# A nanobody interface on glucose 1-dehydrogenase

Target, glucose 1-dehydrogenase: MYDFENTVALVTGAGSGIGRATATRFAAEGATVVVADIDTTGGPATVEQIAADDGDATFVEVDTSESDSIAALVEATLDEYGRLDYAVNNAAIGNTPAPLPEIDEDEWARVLDVNQTGVWAGMKHEIPALSDSGGGAIVNVSSKAGLRGSPGRSPYAASKHGVVGLTRTAALETATEGVRVNAVCPTIVETPALASMSEAERTAVVEEVPMERAASPDEVASAVVWLCSDEASFVTGHALPVDGGETQQ

Starting nanobody, numbered sequentially along its chain: QVQLVESGGGSVQPGESLRLSCQASGRKVFLDIMAWYRQAPGKQRELVARISYLGKTRYGDSAWGRFTISRDNTRNTVYLQMTSLNVEDTAVYYCNGIRFFEGRDFSADFYWGRGTQVTVSS

Predicted starting complex, target first:
């Protein structure tokens, strides 16, 4: 159990999946949570779930491919709550799998804009806010594709490797300001689509995972919250696999 | 739209061998998990063999030690080499593919061939 009372956590991509679980976990540990997403249905649903468990959250619409939208998100957080203690940059998109020479150029640009540039722009605005609030932590959600090659997914893998590079660089620059910066690198995470598959289909999908299952969103959220907590006070610049051993093979 | 067409089935005697082929068209499938399943009369469809896009293989209990799955990505084709056939191998054999997508949300596309009959009788 962590003590996040009187802290403010900002989570992007918080309308579903890992982001929702992360926002919910911060709120369950006592933080006030800004639930940020482009999805104006999923984002408010996350706020409602948190409120149903007596947590404190608000929704802010954001397009992480637009630096001005991210700037407005951080400003709204500071205007409403006066501080920022934790930021989780989780918004991402994938590409349609194809060999590298066959990747559509517009799809390449879009994936990099959301996944890589969006994380850079997030940290660009979050770091000053964190530092001015007395320090804190950033967690960037990368992927196993940020640690190794991923056939068919060159834009996604490039963007997720870029997230790891940004994490390491920012951590070195912010170390004396009391701002820690880390990444988590998940494998396949449980979704309603995965839950609806037959046992045979599920086995095929997770065959490359040594623990032989998908991670739950809560398992990833637990790693994120730990990295933000005082129990990780000497951890910065790390890319933590949450992948059931997949990238160790 | 990917299409899978199985071939190489037929009637053989116990102890003989067959090589099944699964030709994919419409797109290249080398990024997909490919598999062979079978269904004998009155039984449920069961996994025979699976091969990942990285070449990792897995075999169903009935196929262990006798069957080999392989893929030729240049020809967009998946093979099942069957040896030491017995009457219990009589079934319709189906080719299957799985392409999954990662990013914001996980999803997968499962697709099947029409099947090819293998009959083992003396």
């Amino acid at each position: 159990m962590y003590d996040f009372e009187n802290t403010v956590a900002l989570v992007t991509g918080a309308g579903s999946g890992i982001g929702r679980a992360t926002a919910t976990r911060f709120a369950a540990e006592g933080a006030t949570v800004v639930v940020a997403d482009i999805d104006t249905t999923g984002g408010p649903a996350t706020v409602e779930q948190i409120a149903a468990d007596d947590g404190d959250a608000t929704f802010v619409e954001v397009d992480t491919s637009e630096s001005d939208s991210i700037a407005a998100l951080v400003e709204a957080t500071l205007d409403e709550y006066g501080r920022l203690d934790y930021a989780v940059n989780n918004a991402a998109i994938g590409n349609t799998p194809a060999p590298l020479p066959e990747i559509d150029e517009d799809e390449w640009a879009r994936v990099l804009d959301v996944n890589q540039t969006g994380v850079w722009a997030g940290m660009k605005h979050e770091i000053p806010a964190l530092s001015d609030s007395g320090g804190g932590a950033i967690v960037n959600v990368s992927s196993k594709a940020g640690l190794r090659g991923s056939p068919g997914r060159s834009p996604y893998a490039a963007s997720k490797h870029g997230v790891v590079g940004l994490t390491r660089t920012a951590a070195l620059e912010t170390a004396t300001e009391g701002v820690r910066v880390n990444a988590v690198c998940p494998t396949i995470v449980e979704t309603p689509a995965l839950a609806s598959m037959s046992e045979a289909e599920r086995t095929a999908v997770v065959e490359e995972v040594p623990m032989e299952r998908a991670a739950s969103p809560d398992e990833v959220a637990s790693a994120v919250v730990w990295l933000c907590s005082d129990e990780a006070s000497f951890v910065t610049g790390h890319a933590l696999p949450v992948d059931g051993g997949e990238t160790q093979q | 739209q990917v299409q899978l067409v199985e071939s190489g089935g037929g009637s053989v005697q116990p102890g003989e061998s067959l090589r099944l082929s699964c030709q994919a068209s419409g797109r290249k499938v080398f990024l997909d998990i490919m598999a062979w399943y079978r269904q004998a009369p009155g039984k449920q469809r069961e996994l025979v063999a699976r091969i990942s896009y990285l070449g990792k293989t897995r075999y169903g209990d009935s196929a262990w030690g006798r069957f080999t799955i392989s893929r030729d990505n240049t020809r967009n084709t998946v093979y099942l080499q069957m040896t030491s056939l017995n009457v219990e191998d009589t079934a319709v054999y189906y080719c299957n593919g799985i392409r999954f997508f990662e990013g914001r949300d996980f999803s997968a596309d499962f697709y099947w061939g029409r099947g090819t009959q293998v009959t083992v009788s003396s």

All structures and binding effects were predicted by computation, not measured.

## CDR2 and CDR3

The first variant carried R58L in CDR2, where binder Arg58 packed against target Glu207. With this change, binding would probably be about the same as for the starting design, which remained the reference. Leu58 found no lasting contact, suggesting that the original packing contributed little.

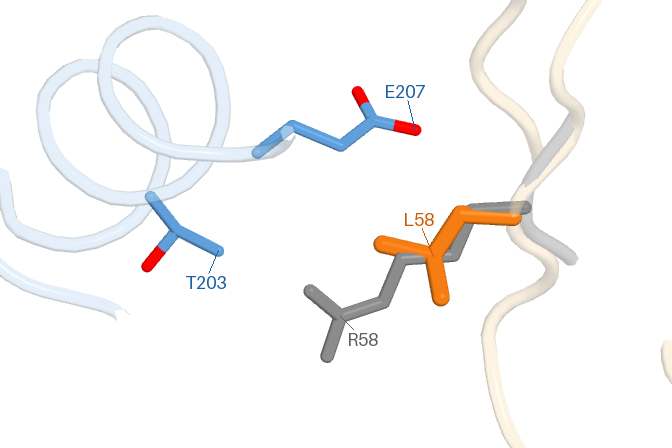
R58L near target Thr203 and Glu207, with the old side chain gray, the new one orange and target residues blue. Only one of the repeated predictions is pictured each time, with dashes for its possible hydrogen bonds; a bond that most other predictions lack is treated as absent in the text.

R58E+F106I altered the same arginine and CDR3 Phe106, which lay against target Ile188, Leu194, Met197 and Val205. This binder was predicted to engage the target less tightly than the reference. Ile106 retained only Ile188, and Glu58 grazed target Thr203. The smaller isoleucine may have covered the hydrophobic patch poorly, or target Glu207 may have repelled the new glutamate.

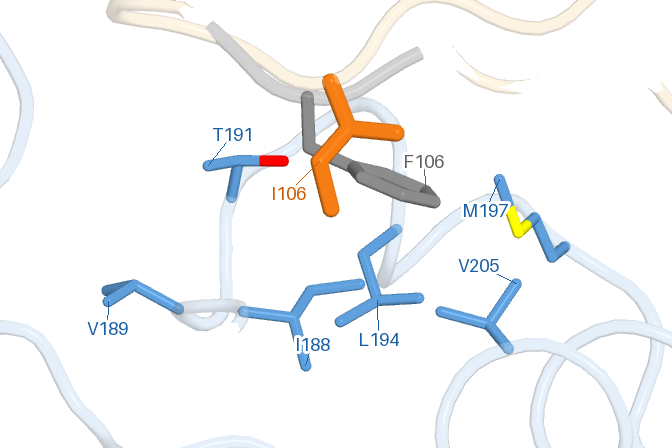
F106I beside target Ile188, Leu194, Met197 and Val205.

Next came E102G in CDR3, where binder Glu102 formed a salt bridge with target Lys144. Predicted binding was diminished. Gly102 only brushed target Gly94 and Asn95, so the cost plausibly came from losing the charged side chain or loosening the loop.

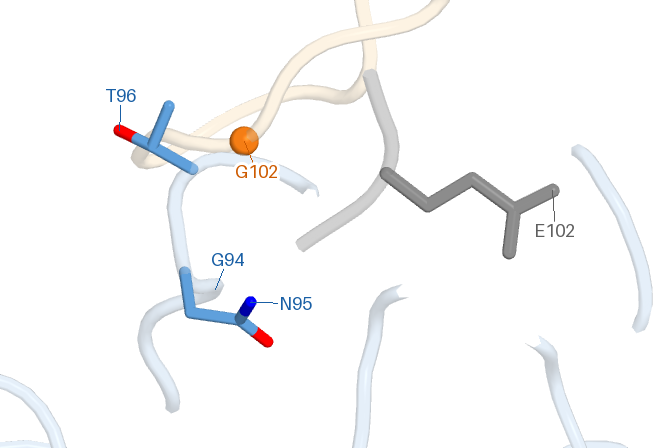
E102G near target Gly94, Asn95 and Thr96, with the old binder laid onto the new pose.

R104T replaced a CDR3 arginine that hydrogen-bonded to target Ser16 and formed a salt bridge with Asp37. Computed binding stayed about level, and the change was not kept. Thr104 instead hydrogen-bonded to the backbone of target Ala92, which may have offset the lost interactions.

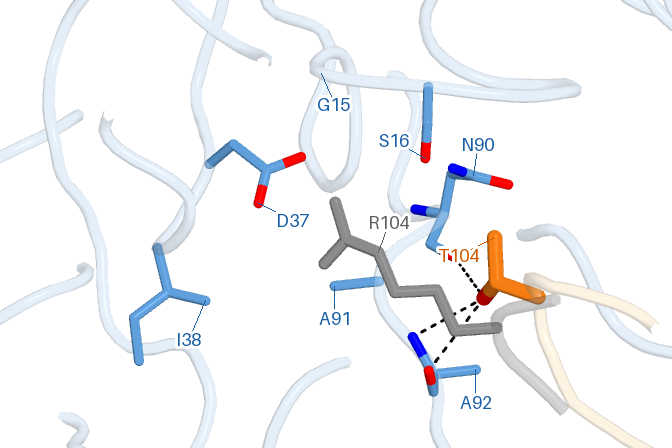
R104T with target Ser16, Asp37 and Ala92.

## The target loops around Pro97 and Pro151

Y53L+R99S changed CDR2 Tyr53, which rested on target Pro151, and CDR3 Arg99, which packed against target Pro97 and hydrogen-bonded to its backbone. Predicted recognition improved, and this variant became the reference. Leu53 lay lightly against Pro151, Ser99 had no stable partner, and binder Leu31 lost its packing on target Pro97, Pro151 and Gly152. These contacts did not explain the gain, and neither change could be credited alone.

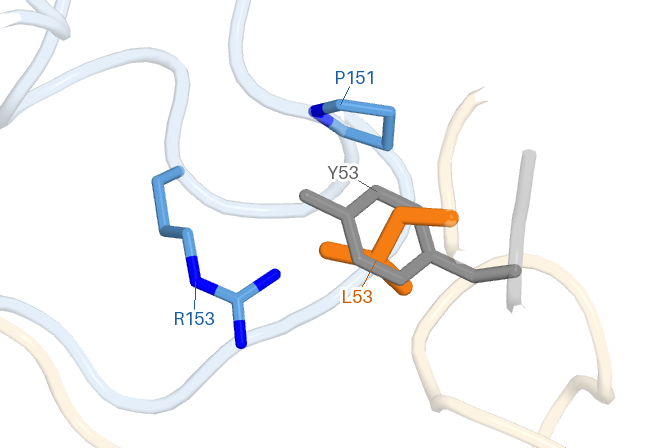
Y53L beside target Pro151 and Arg153.

L31Q altered CDR1 Leu31, which now leaned on target Ala98. The complex was expected to form less readily than with the reference. Gln31 packed against target Pro97 and hydrogen-bonded to its backbone, while binder Lys28 reached target Pro99. Perhaps the new bond did not repay the cost of taking a polar amide out of water beside this nonpolar stretch.

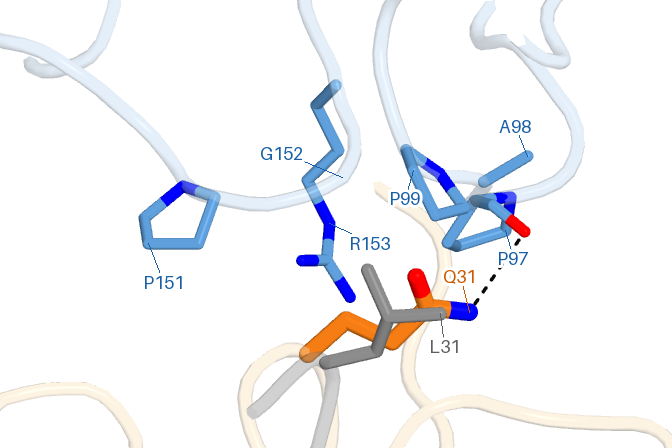
L31Q with target Pro97, Ala98, Pro99 and Pro151.

## CDR3 around target Arg153 and Val205

I98A+F100N changed binder Ile98, which skimmed target Ala204 and Val205, and binder Phe100, which packed against target Arg153 and bonded to it through its own backbone. With these changes, binding would probably be severely compromised. The variant could not be placed reliably on the target, so its contacts were unknown. Removing bulky hydrophobic side chains may have undermined the shape of CDR3.

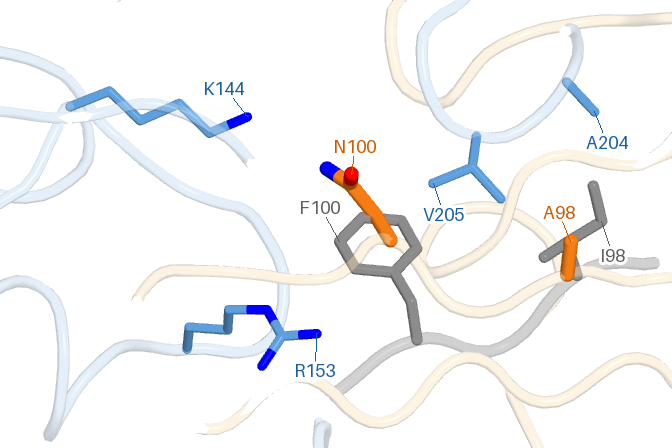
I98A+F100N with target Lys144, Arg153, Ala204 and Val205.

E102G+F106I combined changes seen earlier. In this reference, binder Glu102 only grazed target Lys144 and nearby residues, while Phe106 covered target Ile188, Leu194 and Val205. The variant was predicted to engage the target far less tightly. Ile106 again kept only Ile188. The Gly102 backbone gained a hydrogen bond to target Arg153, but binder Phe100 lost its own, and binder Lys56 and Phe101 also lost contacts. A looser loop and a smaller hydrophobic anchor may have compounded each other.

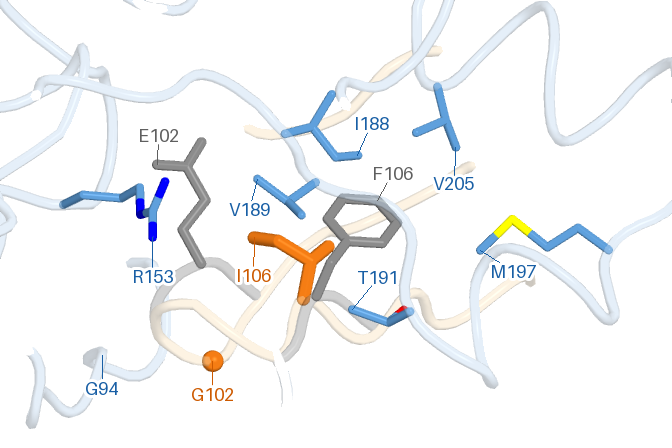
E102G+F106I with target Gly94, Arg153, Ile188 and Val205.

## Target Glu208 and the Pro97 loop

The next change was K56R in CDR2, where Lys56 hydrogen-bonded to the backbone of target Glu207 and lay against Glu208. Modelled binding was essentially unaffected, so the reference stood. Arg56 formed a salt bridge with Glu208 and both packed against and hydrogen-bonded to target Gln249. Either basic residue apparently suited this acidic patch.

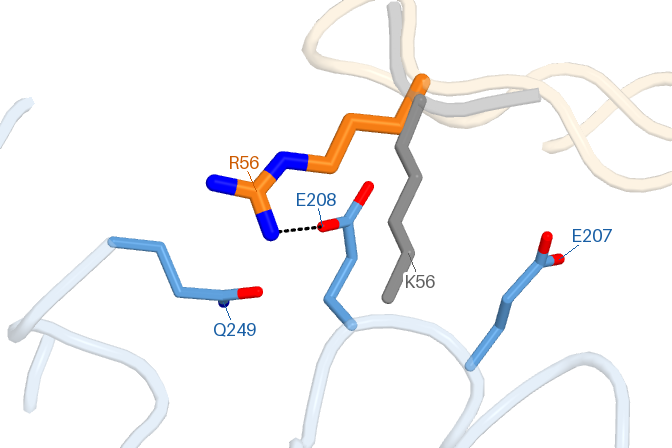
K56R with target Glu207, Glu208 and Gln249.

S99K replaced CDR3 Ser99, which had no persistent contact with the target. Predicted binding rose, making this variant the reference. Lys99 and binder Phe101 packed against target Pro97, binder Lys28 paired with target Asp104, and binder Arg104 bonded to the backbone of target Gly13. Binder Ser52 lost its bond to target Glu208, and Phe101 left target Gly94 and Asn95. Because the original Arg99 had also reached Pro97, the benefit may have reflected this wider resettling as much as lysine's own packing.

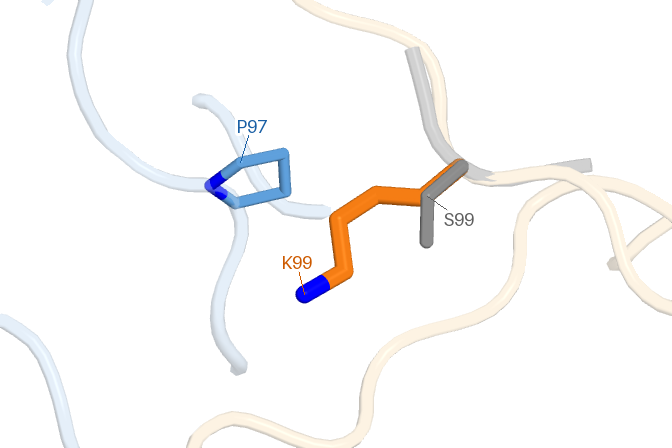
S99K beside target Pro97.

S52R+L53Y changed CDR2 Ser52, which scarcely reached target Glu208, and restored tyrosine where Leu53 rested on target Pro151. Predicted recognition improved over the reference, and both changes were carried forward. Arg52 packed and formed a salt bridge with Glu208, and hydrogen-bonded to the backbone of target Ala204. Tyr53 kept the Pro151 contact, and binder Lys28 gained a bond to the backbone of target Glu102. Arginine's reach and charge plausibly suited this surface, although its effect was not separated from tyrosine's.

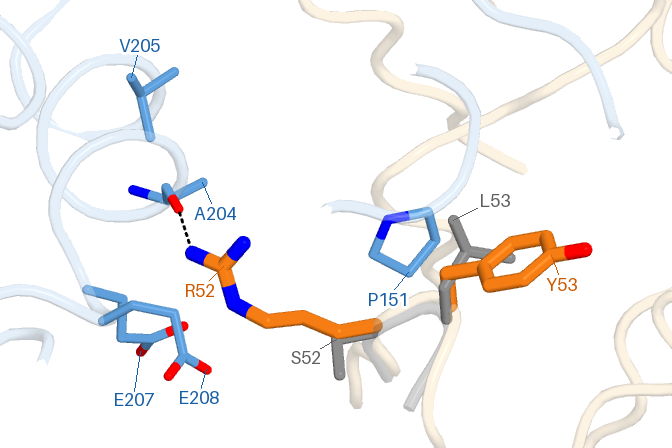
S52R+L53Y with target Pro151, Ala204 and Glu208.

## The target loop from Pro151 to Arg153

F30W+R58K altered CDR1 Phe30, now nestled against target Pro97, Ala98, Pro151 and Gly152, and binder Arg58, which packed and formed a salt bridge with target Glu207. The complex was expected to form far less readily. Lys58 preserved those interactions, whereas Trp30 lay on target Pro99 instead. Binder Asp32 lost its salt bridge to target Arg153, and binder Leu54 left Pro151. The larger ring may not have fitted between the target loops, though neither change was tested alone.

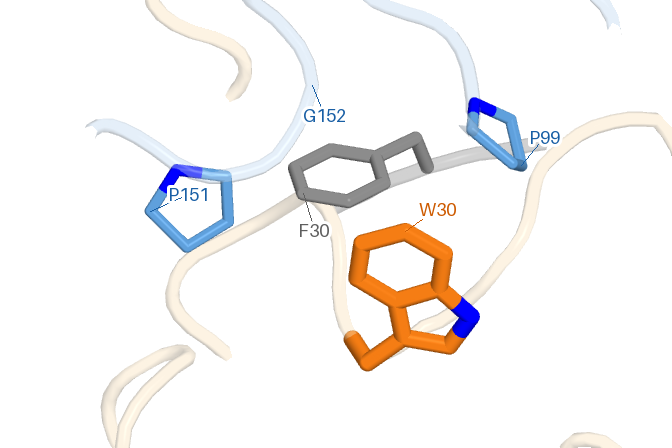
F30W near target Pro99, Pro151 and Gly152, with the old binder laid onto the new pose.

D32S replaced the CDR1 aspartate that paired with target Arg153. With this change, binding would probably be compromised. Ser32 made no sustained contact, and the backbone bond from binder Phe100 to Arg153 also disappeared. Despite new contacts elsewhere, Arg153 seemed to favor an acidic partner here.

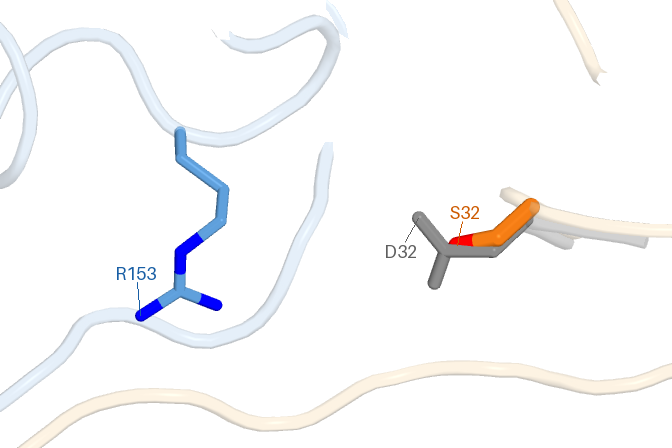
D32S beside target Arg153.

F100V+D105H changed CDR3 Phe100, which touched target Val205 while its backbone bonded to Arg153, and CDR3 Asp105, which rested on target Thr191. This binder was predicted to engage the target about as tightly as the reference, which was retained. Val100 kept the backbone bond, and His105 only brushed target Ser16 and Thr191. Renewed contacts from binder Glu102 to target Lys144 and from binder Phe106 to target Leu194 may have balanced the lost packing.

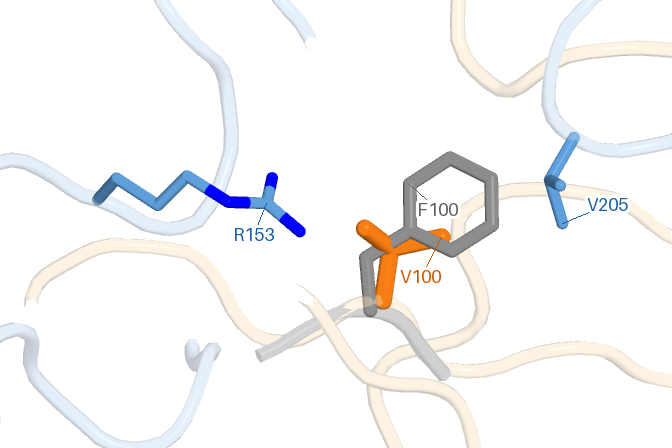
F100V with target Arg153 and Val205.

F100K changed that same phenylalanine, beside target Arg153 and Val205, on its own. Computed binding was largely unaffected, and the change was not kept. Lys100 preserved the backbone bond but approached the like-charged target Lys144. Binder Glu102 paired with Lys144, while binder Arg52 and Lys56 lost their salt bridges to target Glu208. Position 100 thus seemed to act mainly through its backbone, so the I98A+F100N result may have arisen from Ala98, from asparagine specifically, or from their combination.

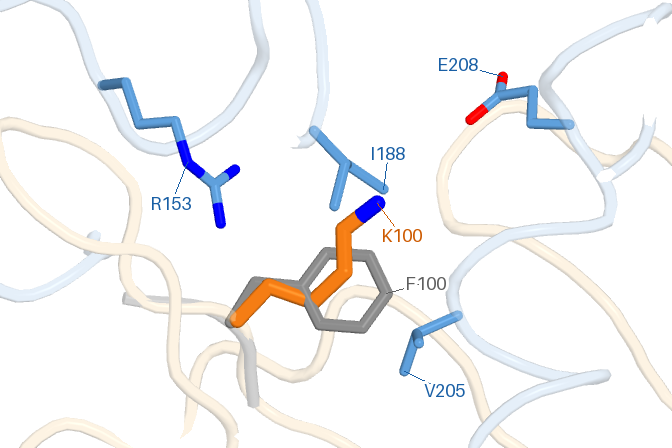
F100K with target Arg153, Ile188, Val205 and Glu208.

## The interface as a whole

The best design was the reference established by S52R+L53Y. Its net difference from the start was S52R+R99K, and it was predicted to bind far better, with a confidently modelled interface.

Final sequence: QVQLVESGGGSVQPGESLRLSCQASGRKVFLDIMAWYRQAPGKQRELVARIRYLGKTRYGDSAWGRFTISRDNTRNTVYLQMTSLNVEDTAVYYCNGIKFFEGRDFSADFYWGRGTQVTVSS

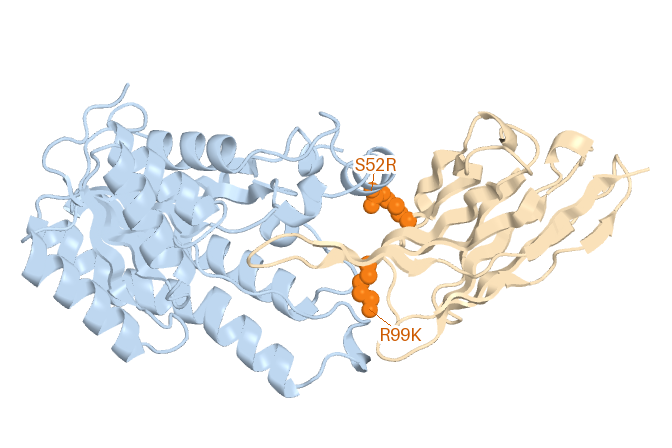
The final complex, with the target pale blue, the binder pale orange and the side chains changed by S52R+R99K as orange spheres.

The predictions favored a basic CDR2, with Arg50, Arg52, Lys56 and Arg58 facing target Glu207 and Glu208. At the target's Pro97 and Pro151 loops, they favored packing by binder Phe30, Tyr53, Leu54, Phe101 and the long chain of Lys99. They also favored acidic side chains at binder positions 32 and 102, near target Arg153 and Lys144, and a large aromatic at binder position 106 against target Ile188 and Val205. Binder positions 56, 58, 100 and 104 each tolerated a substitution without predicted gain.

The clearest changes to avoid were removing either acidic side chain and placing glutamine at binder position 31. Paired changes also argued, less directly, against enlarging binder Phe30 or shrinking Ile98 or Phe106.